The target is bacterial 6-carboxy-5,6,7,8-tetrahydropterin synthase.

Target sequence: MLLRKEFTFDAAHNLVEYHGKCERLHGHTYKLAVTLKGIPDKEGMIIDFCEVSSLVREKVVSKLDHAYLNDIVPQPTAEYIARWVWEQVEEPLRRPNCTLWSVEVWETATSCAVLTAEDFDRA

Starting nanobody, numbered sequentially along the chain: QLQLVESGGGLVQAGGSMRLSCAASGSYSLNYMGWHRQAPGKQRELVAAIRIFSTKYDDSVKGRFTISRDNTKNTVYLQMNSLKVEDTAVYYCARILLSSGRAAYWGQGTQVTVSS

Here is the predicted structure of the unmutated complex.
């Protein structure tokens, strides 16, 4: 069974372009989705949503919101932001009955990077 | 397949330094790697892990050991300083599977012996 929790944050970044020139500062409202895969425990819960929200807000959202992402995530593409998020929350969210399944980072309403557990095991 | 070969172990006096190397073959990235050790009669334990944006150390080695990687040489290193007798173990390199947080694709290990 999968559990999904969504978050938003506002942040800015610069990406290095062709020939290494700095680009303009870009600001986005990001959407972050964290998905856990698990088996319900004896009380019928995979994990408490309040606990998920607290951990992700502490480990990720509080650091990225209103931030200049280049200071936190070198080359802050949606793909690398997703990998950075995974590194922050995978261990804190791990339980005997559940693991991190995917992280989605949306730069716009229509554009996202999706990182899955399967991607790490293959690369 | 990913194959890992550890080297650089041996005998060293307490307070000394040593650098272990883990040479990787295959097409896998070194983004998620770890050093583990197994002392005689004990279970294998994580010593250090390296990821894209962070490193992690066991409390017993913080400030003394440094994990690093050189992607041009396909090699992961463990720099061990201020060595203690309790650091005596077989040291293993492994890939860390982020899907489970578990280690896989173990090398053969290299013996580190710290004499007093």
């Amino acid at each position: 069974m999968l559990l999904r929790k969504e978050f938003t944050f506002d942040a800015a970044h610069n990406l290095v372009e062709y020939h290494g020139k700095c680009e303009r500062l870009h600001g986005h409202t990001y959407k972050l989705a964290v998905t856990l895969k698990g088996i319900p425990d004896k009380e019928g819960m995979i994990i408490d949503f309040c606990e998920v929200s607290s951990l992700v807000r502490e480990k990720v959202v509080s650091k990225l919101d209103h931030a200049y992402l280049n200071d936190i995530v070198p080359q802050p593409t949606a793909e690398y932001i997703a990998r950075w998020v995974w590194e922050q929350v995978e261990e804190p969210l791990r339980r005997p009955n559940c693991t991190l399944w995917s992280v989605e980072v949306w730069e716009t309403a229509t554009s996202c990077a999706v990182l899955t557990a399967e991607d790490f095991d293959r690369a | 397949q990913l194959q890992l070969v550890e080297s650089g172990g041996g005998l060293v006096q307490a307070g000394g330094s040593m650098r272990l190397s883990c040479a990787a073959s295959g097409s896998y990235s070194l983004n998620y790697m770890g050093w583990h050790r197994q002392a005689p009669g004990k279970q294998r334990e994580l010593v250090a892990a390296i990821r894209i944006f962070s490193t992690k150390y066991d409390d017993s080695v913080k400030g003394r050991f440094t994990i690093s990687r050189d992607n041009t040489k396909n090699t992961v290193y463990l720099q061990m300083n201020s060595l203690k007798v309790e650091d005596t173990a077989v040291y293993y390199c492994a890939r860390i599977l982020l899907s489970s947080g578990r280690a896989a694709y173990w090398g053969q290990g290299t013996q580190v012996t710290v004499s007093s």

All structures here are predictions, and every verdict on binding is computed from them rather than measured.

## Round 1: Y32L + R95F

Y32L + R95F ranks lower than the starting design, which remains the current lead. Binder Y32, in CDR1, lies against target E87 and F120, while R95, in CDR3, hydrogen-bonds to the target backbone at F120 and A123. The variant cannot be placed reliably. A phenylalanine side chain cannot make those bonds, though either mutation could be responsible.

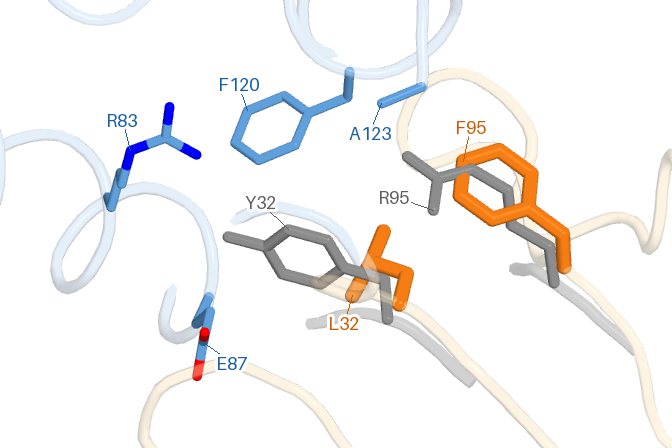
R95F + Y32L with target R83, E87, F120 and A123, showing old side chains in gray, new ones in orange and target residues in blue. These views use one predicted model apiece and draw its polar contacts as dashes; the description keeps to bonds found in a majority of the models.

## Round 2: I52L + S100G

I52L + S100G gives a predicted gain and becomes the current lead. In CDR2, leucine keeps isoleucine's contact with target R83 and backbone hydrogen bond to E87, and also reaches Y80. In CDR3, serine only grazes target E90 and R94, whereas glycine's backbone bonds to R94. Either addition may outweigh the loss of binder R95's bond to target F120.

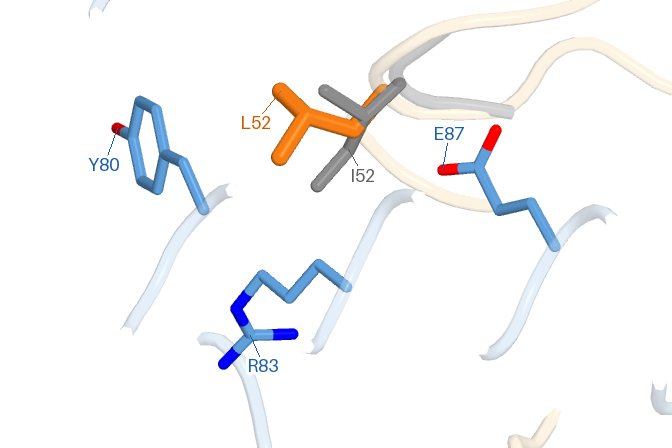
I52L with target Y80, R83 and E87.

## Round 3: L98R + R102E

L98R + R102E brings a large predicted loss and is dropped. Binder L98 rests against target W86, L115 and D119, while binder R102 has no lasting partner. No dependable binding geometry emerges, plausibly because a charge suits this largely hydrophobic patch poorly.

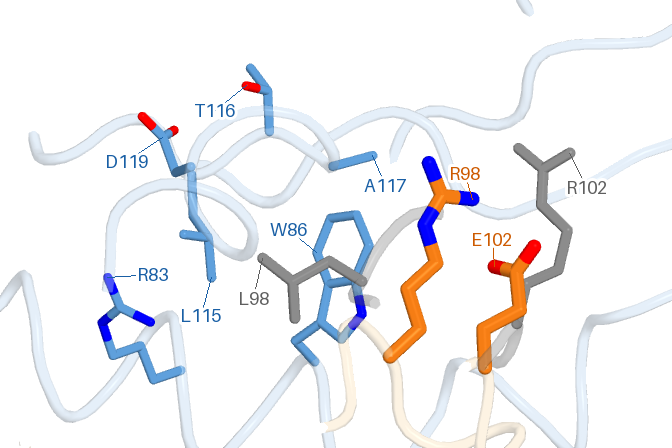
L98R + R102E with target W86, L115, A117 and D119.

## Round 4: Y28H + G100S

With Y28H + G100S, predicted affinity falls, so the current lead stays. Tyrosine and histidine at CDR1 position 28 both merely brush the target's C-terminus. The restored serine keeps the backbone bond to target R94, so that bond does not require glycine. These contacts leave the loss unexplained.

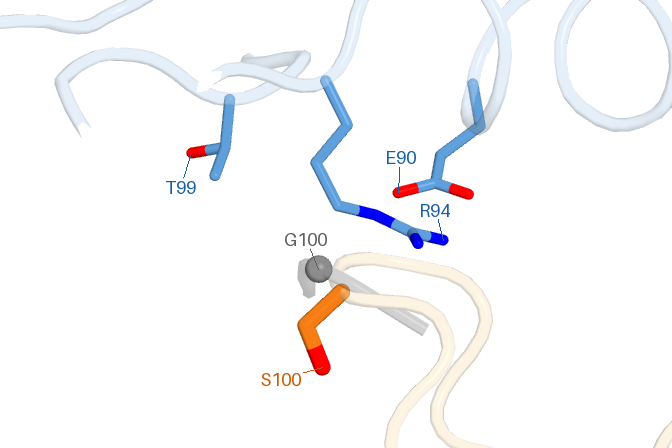
G100S with target E90, R94 and T99.

## Round 5: Y28I + L98R

Y28I + L98R is predicted to destabilize the complex severely and is set aside. The variant has no trustworthy placement. Since binder Y28 is only a marginal contact, suspicion again falls on arginine replacing the leucine beside target W86.

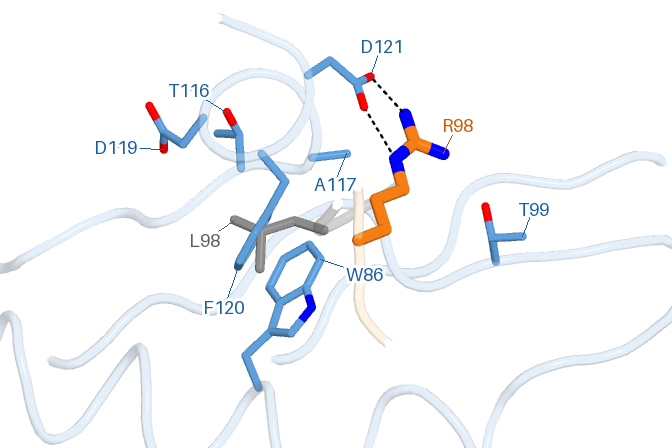
L98R with target W86, A117, D119 and F120.

## Round 6: L98Y + G101N

L98Y + G101N ranks below the current lead. Tyrosine still meets target W86 but trades L115 and D119 for F120. Asparagine gives up glycine's faint contact with target E90 and R94. The larger, more polar ring may fit less well, or CDR3 may miss glycine's flexibility.

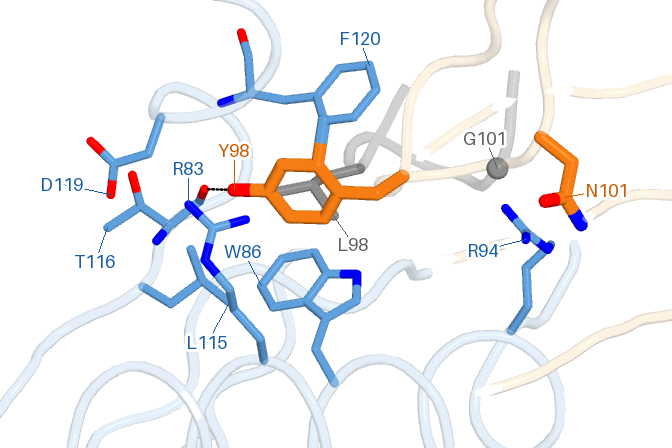
L98Y + G101N with target W86, R94, L115, D119 and F120.

## Round 7: S54T + G100T

S54T + G100T is predicted to be damaging and is not kept. Threonine at binder position 54 preserves serine's hydrogen bonding to target E87. At position 100, the backbone bond to target R94 fades to a glancing touch, although that need not be the cause.

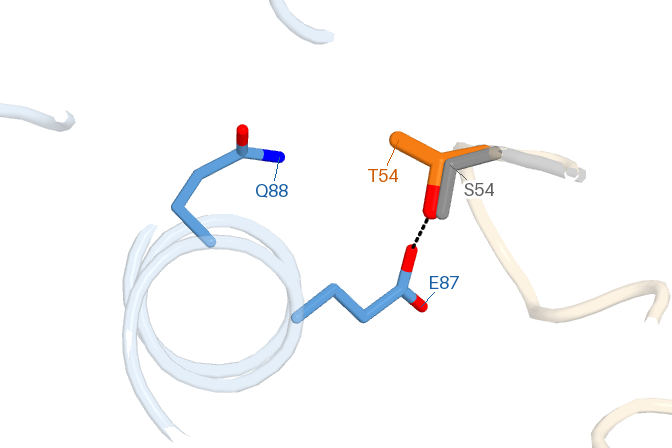
S54T with target E87 and Q88.

## Round 8: S27A + L98F

A predicted loss follows S27A + L98F, leaving the current lead in place. Alanine loses the backbone-to-backbone bond between binder S27 and target A123. Phenylalanine keeps target W86 and L115 and exchanges D119 for T116, A117 and F120. Broader contact may not mean a better fit, or the lost bond may mask a benefit.

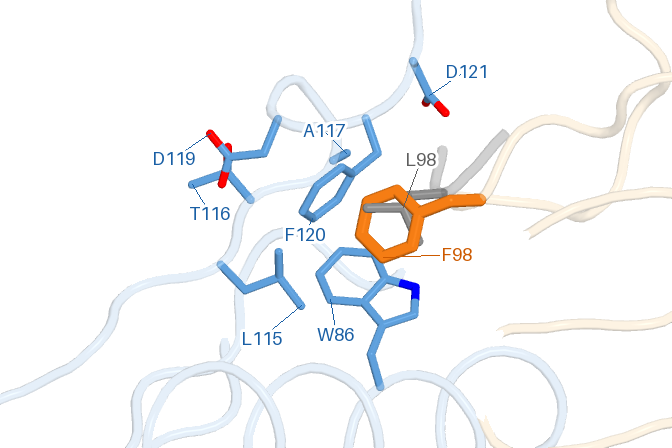
L98F with target W86, L115, T116, A117 and F120.

## Round 9: L30W + Y32S

Predicted affinity rises sharply with L30W + Y32S, and this variant becomes the current lead. Binder L30 has no consistent contact, but tryptophan spreads across target E79, Y80, R83 and F120, and its backbone bonds to R83. A broad indole ring suits aromatic neighbors and arginine's flat, charged group.

Binder S32 retains tyrosine's hydrogen bond to target R83 without its contact with E87, and its small size may make room for the new arrangement. Binder R95 also regains its bond to target F120. Because the mutations arrive together, their shares of the gain are unknown.

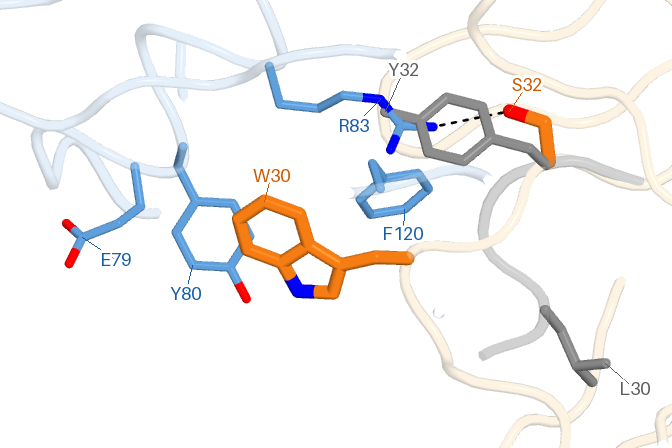
L30W + Y32S with target E79, Y80, R83 and F120, the old binder laid onto the new pose.

## Round 10: F53D + S54R

F53D + S54R ranks far lower and is discarded. Binder F53 nestles among target V73, Y80, R83, W84 and E87, while binder S54 now only skims E87. The variant finds no reliable pose. Aspartate probably sacrifices aromatic packing while bringing negative charge near E87, and the bulky arginine may contribute.

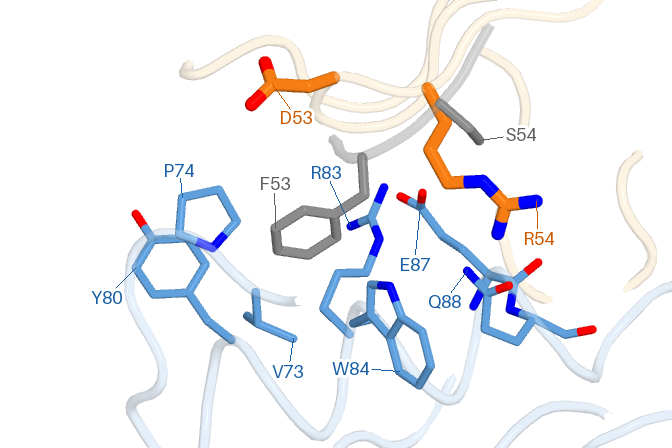
F53D + S54R laid onto the earlier design's pose, with target V73, Y80, R83, W84 and E87.

## Round 11: W30L + G100T

W30L + G100T produces a large predicted loss, and the current lead stands. Leucine holds none of tryptophan's contacts, and binder S32 loses its bond to target R83. New backbone bonds elsewhere apparently do not compensate. Binder T100 keeps the bond to target R94 this time, which points toward tryptophan's removal as the main cost.

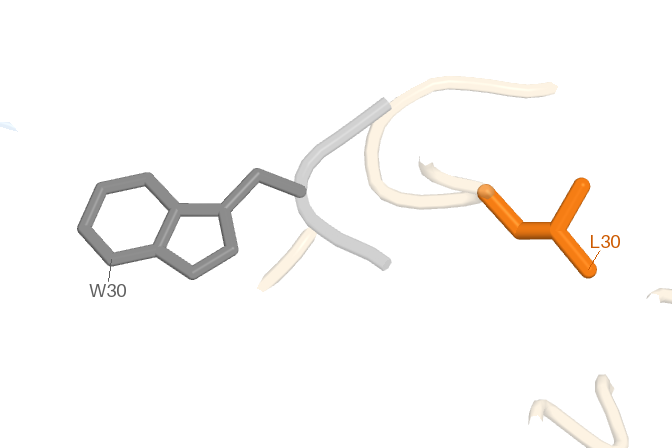
W30L, the old binder laid onto the new pose, with no target residue close enough to draw.

## Round 12: W30L + R51G

Predicted affinity drops steeply for W30L + R51G, so neither mutation is retained. The tryptophan contacts vanish again, and binder R51's packing against target E87 dwindles to a light touch with glycine. A similar loss with a different companion mutation strengthens the inference that binder W30 matters.

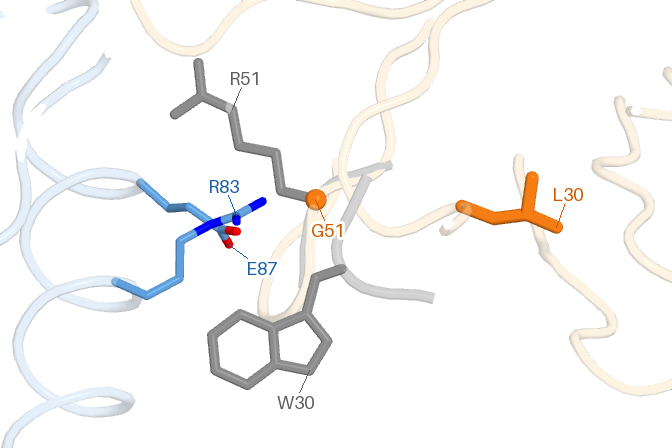
W30L + R51G with target R83 and E87, the old binder laid onto the new pose.

## Round 13: R51Y + G101Q

R51Y + G101Q is predicted to destabilize the complex and is left behind. Tyrosine leans on target E87 as arginine does, glutamine meets E90 more firmly than glycine, and binder L98 adds a backbone bond to target W86. The contacts do not account for this result.

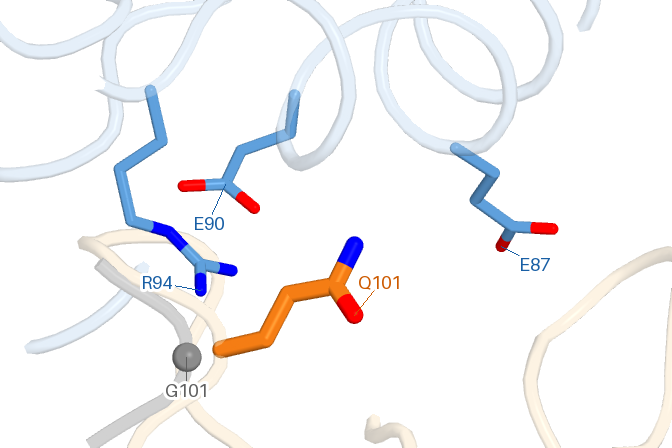
G101Q with target E87, E90 and R94.

## Round 14: F53L + L98Q

F53L + L98Q is predicted to be highly damaging and is not adopted. In the current lead, binder F53 sits by target Y80 and W84, and binder L98 contacts target W86, L115, A117 and F120. The variant's placement is uncertain. Shrinking one hydrophobic anchor while making another polar plausibly undermines both.

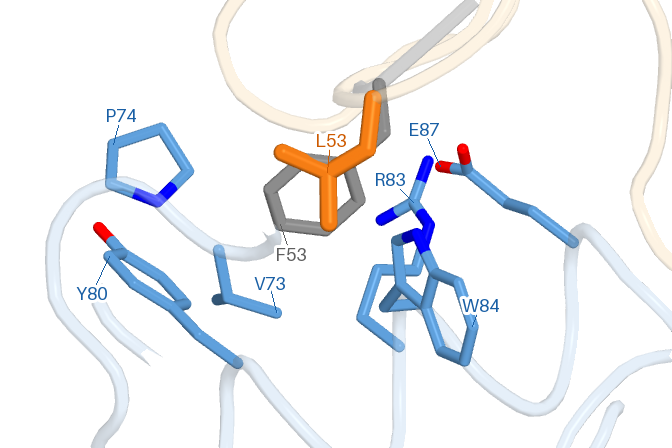
F53L with target V73, P74, Y80, R83, W84 and E87.

## Round 15: R95H + L98R

R95H + L98R ranks far below the current lead. Binder R95 bonds to the target backbone at F120, D121 and A123, a span that the shorter histidine is unlikely to cover. As with the other L98R variants, no convincing pose emerges, so histidine's own effect is unclear.

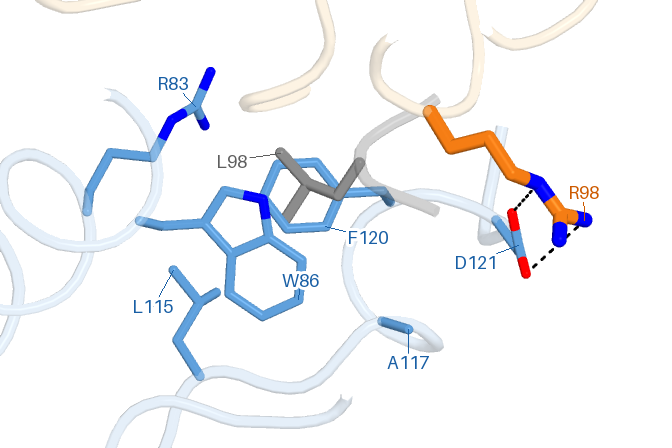
L98R with target W86, L115, A117, F120 and D121.

## Round 16: Y28F + F53L

Y28F + F53L yields a predicted loss and is not carried forward. Neither residue at binder position 28 engages the target steadily. Leucine at 53 keeps target Y80, R83 and W84 and the backbone bond to E87, but exchanges packing against V73 and E87 for P74. The ring probably fills this site better. The loss is milder than in round 14, suggesting that L98Q adds damage there.

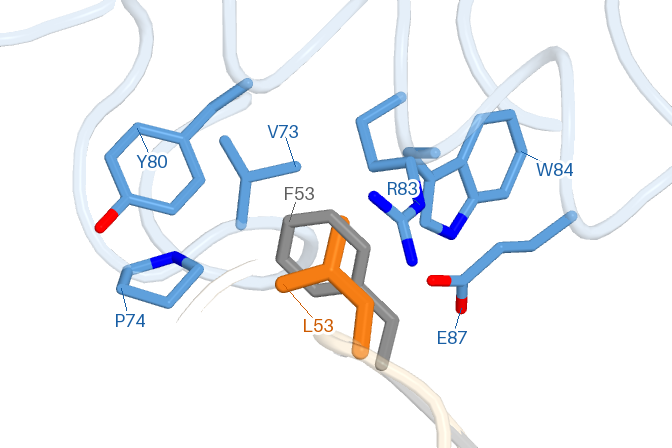
F53L with target V73, P74, Y80, R83, W84 and E87.

## Round 17: L52T + S54N

With L52T + S54N, predicted affinity falls sharply. Threonine adds a hydrogen bond to target R83 but loses leucine's contact with Y80. Asparagine, like serine, hardly reaches the target, and binder R95 loses its bond to target A123. The new polar bond seems a poor substitute for hydrophobic reach, though this pair does not isolate it.

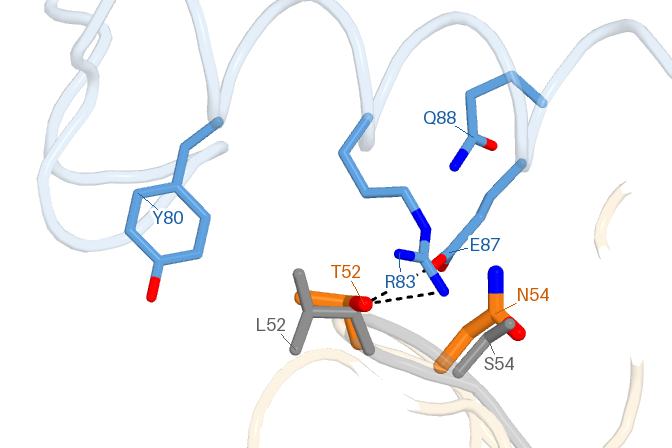
L52T + S54N with target Y80, R83, E87 and Q88.

## What this target wants

The best design is the lead from round 9, carrying L30W + Y32S + I52L + S100G. It ranks far higher than the start, and its interface is predicted with confidence.

Final sequence: QLQLVESGGGLVQAGGSMRLSCAASGSYSWNSMGWHRQAPGKQRELVAAIRLFSTKYDDSVKGRFTISRDNTKNTVYLQMNSLKVEDTAVYYCARILLSGGRAAYWGQGTQVTVSS

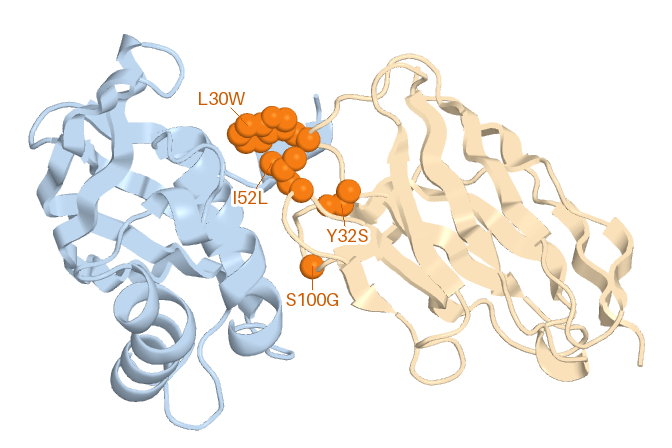
The final complex, with the target pale blue, the binder pale orange and side chains that differ from the start as orange spheres.

The predictions favor hydrophobic side chains from all three binder loops. Tryptophan at 30, leucine at 52 and phenylalanine at 53 gather around the target helix bearing Y80 and R83. Leucine at 98 covers target W86, L115, A117 and F120.

Polar contacts surround these anchors. Arginine at binder position 95 holds the target's C-terminal backbone, binder S32 bonds to target R83, and binder K56, never varied, forms a salt bridge with target E91. Glycines at 100 and 101 are also favored, though the contacts do not clearly say why.

The predictions argue against shrinking binder W30 or F53, replacing R95, or putting polar or charged side chains at 52, 53 or 98. Even variants with aromatic rings at 98 rank lower, so extra contacts alone are a poor guide. Since every round pairs two mutations, these preferences for single positions remain inferences.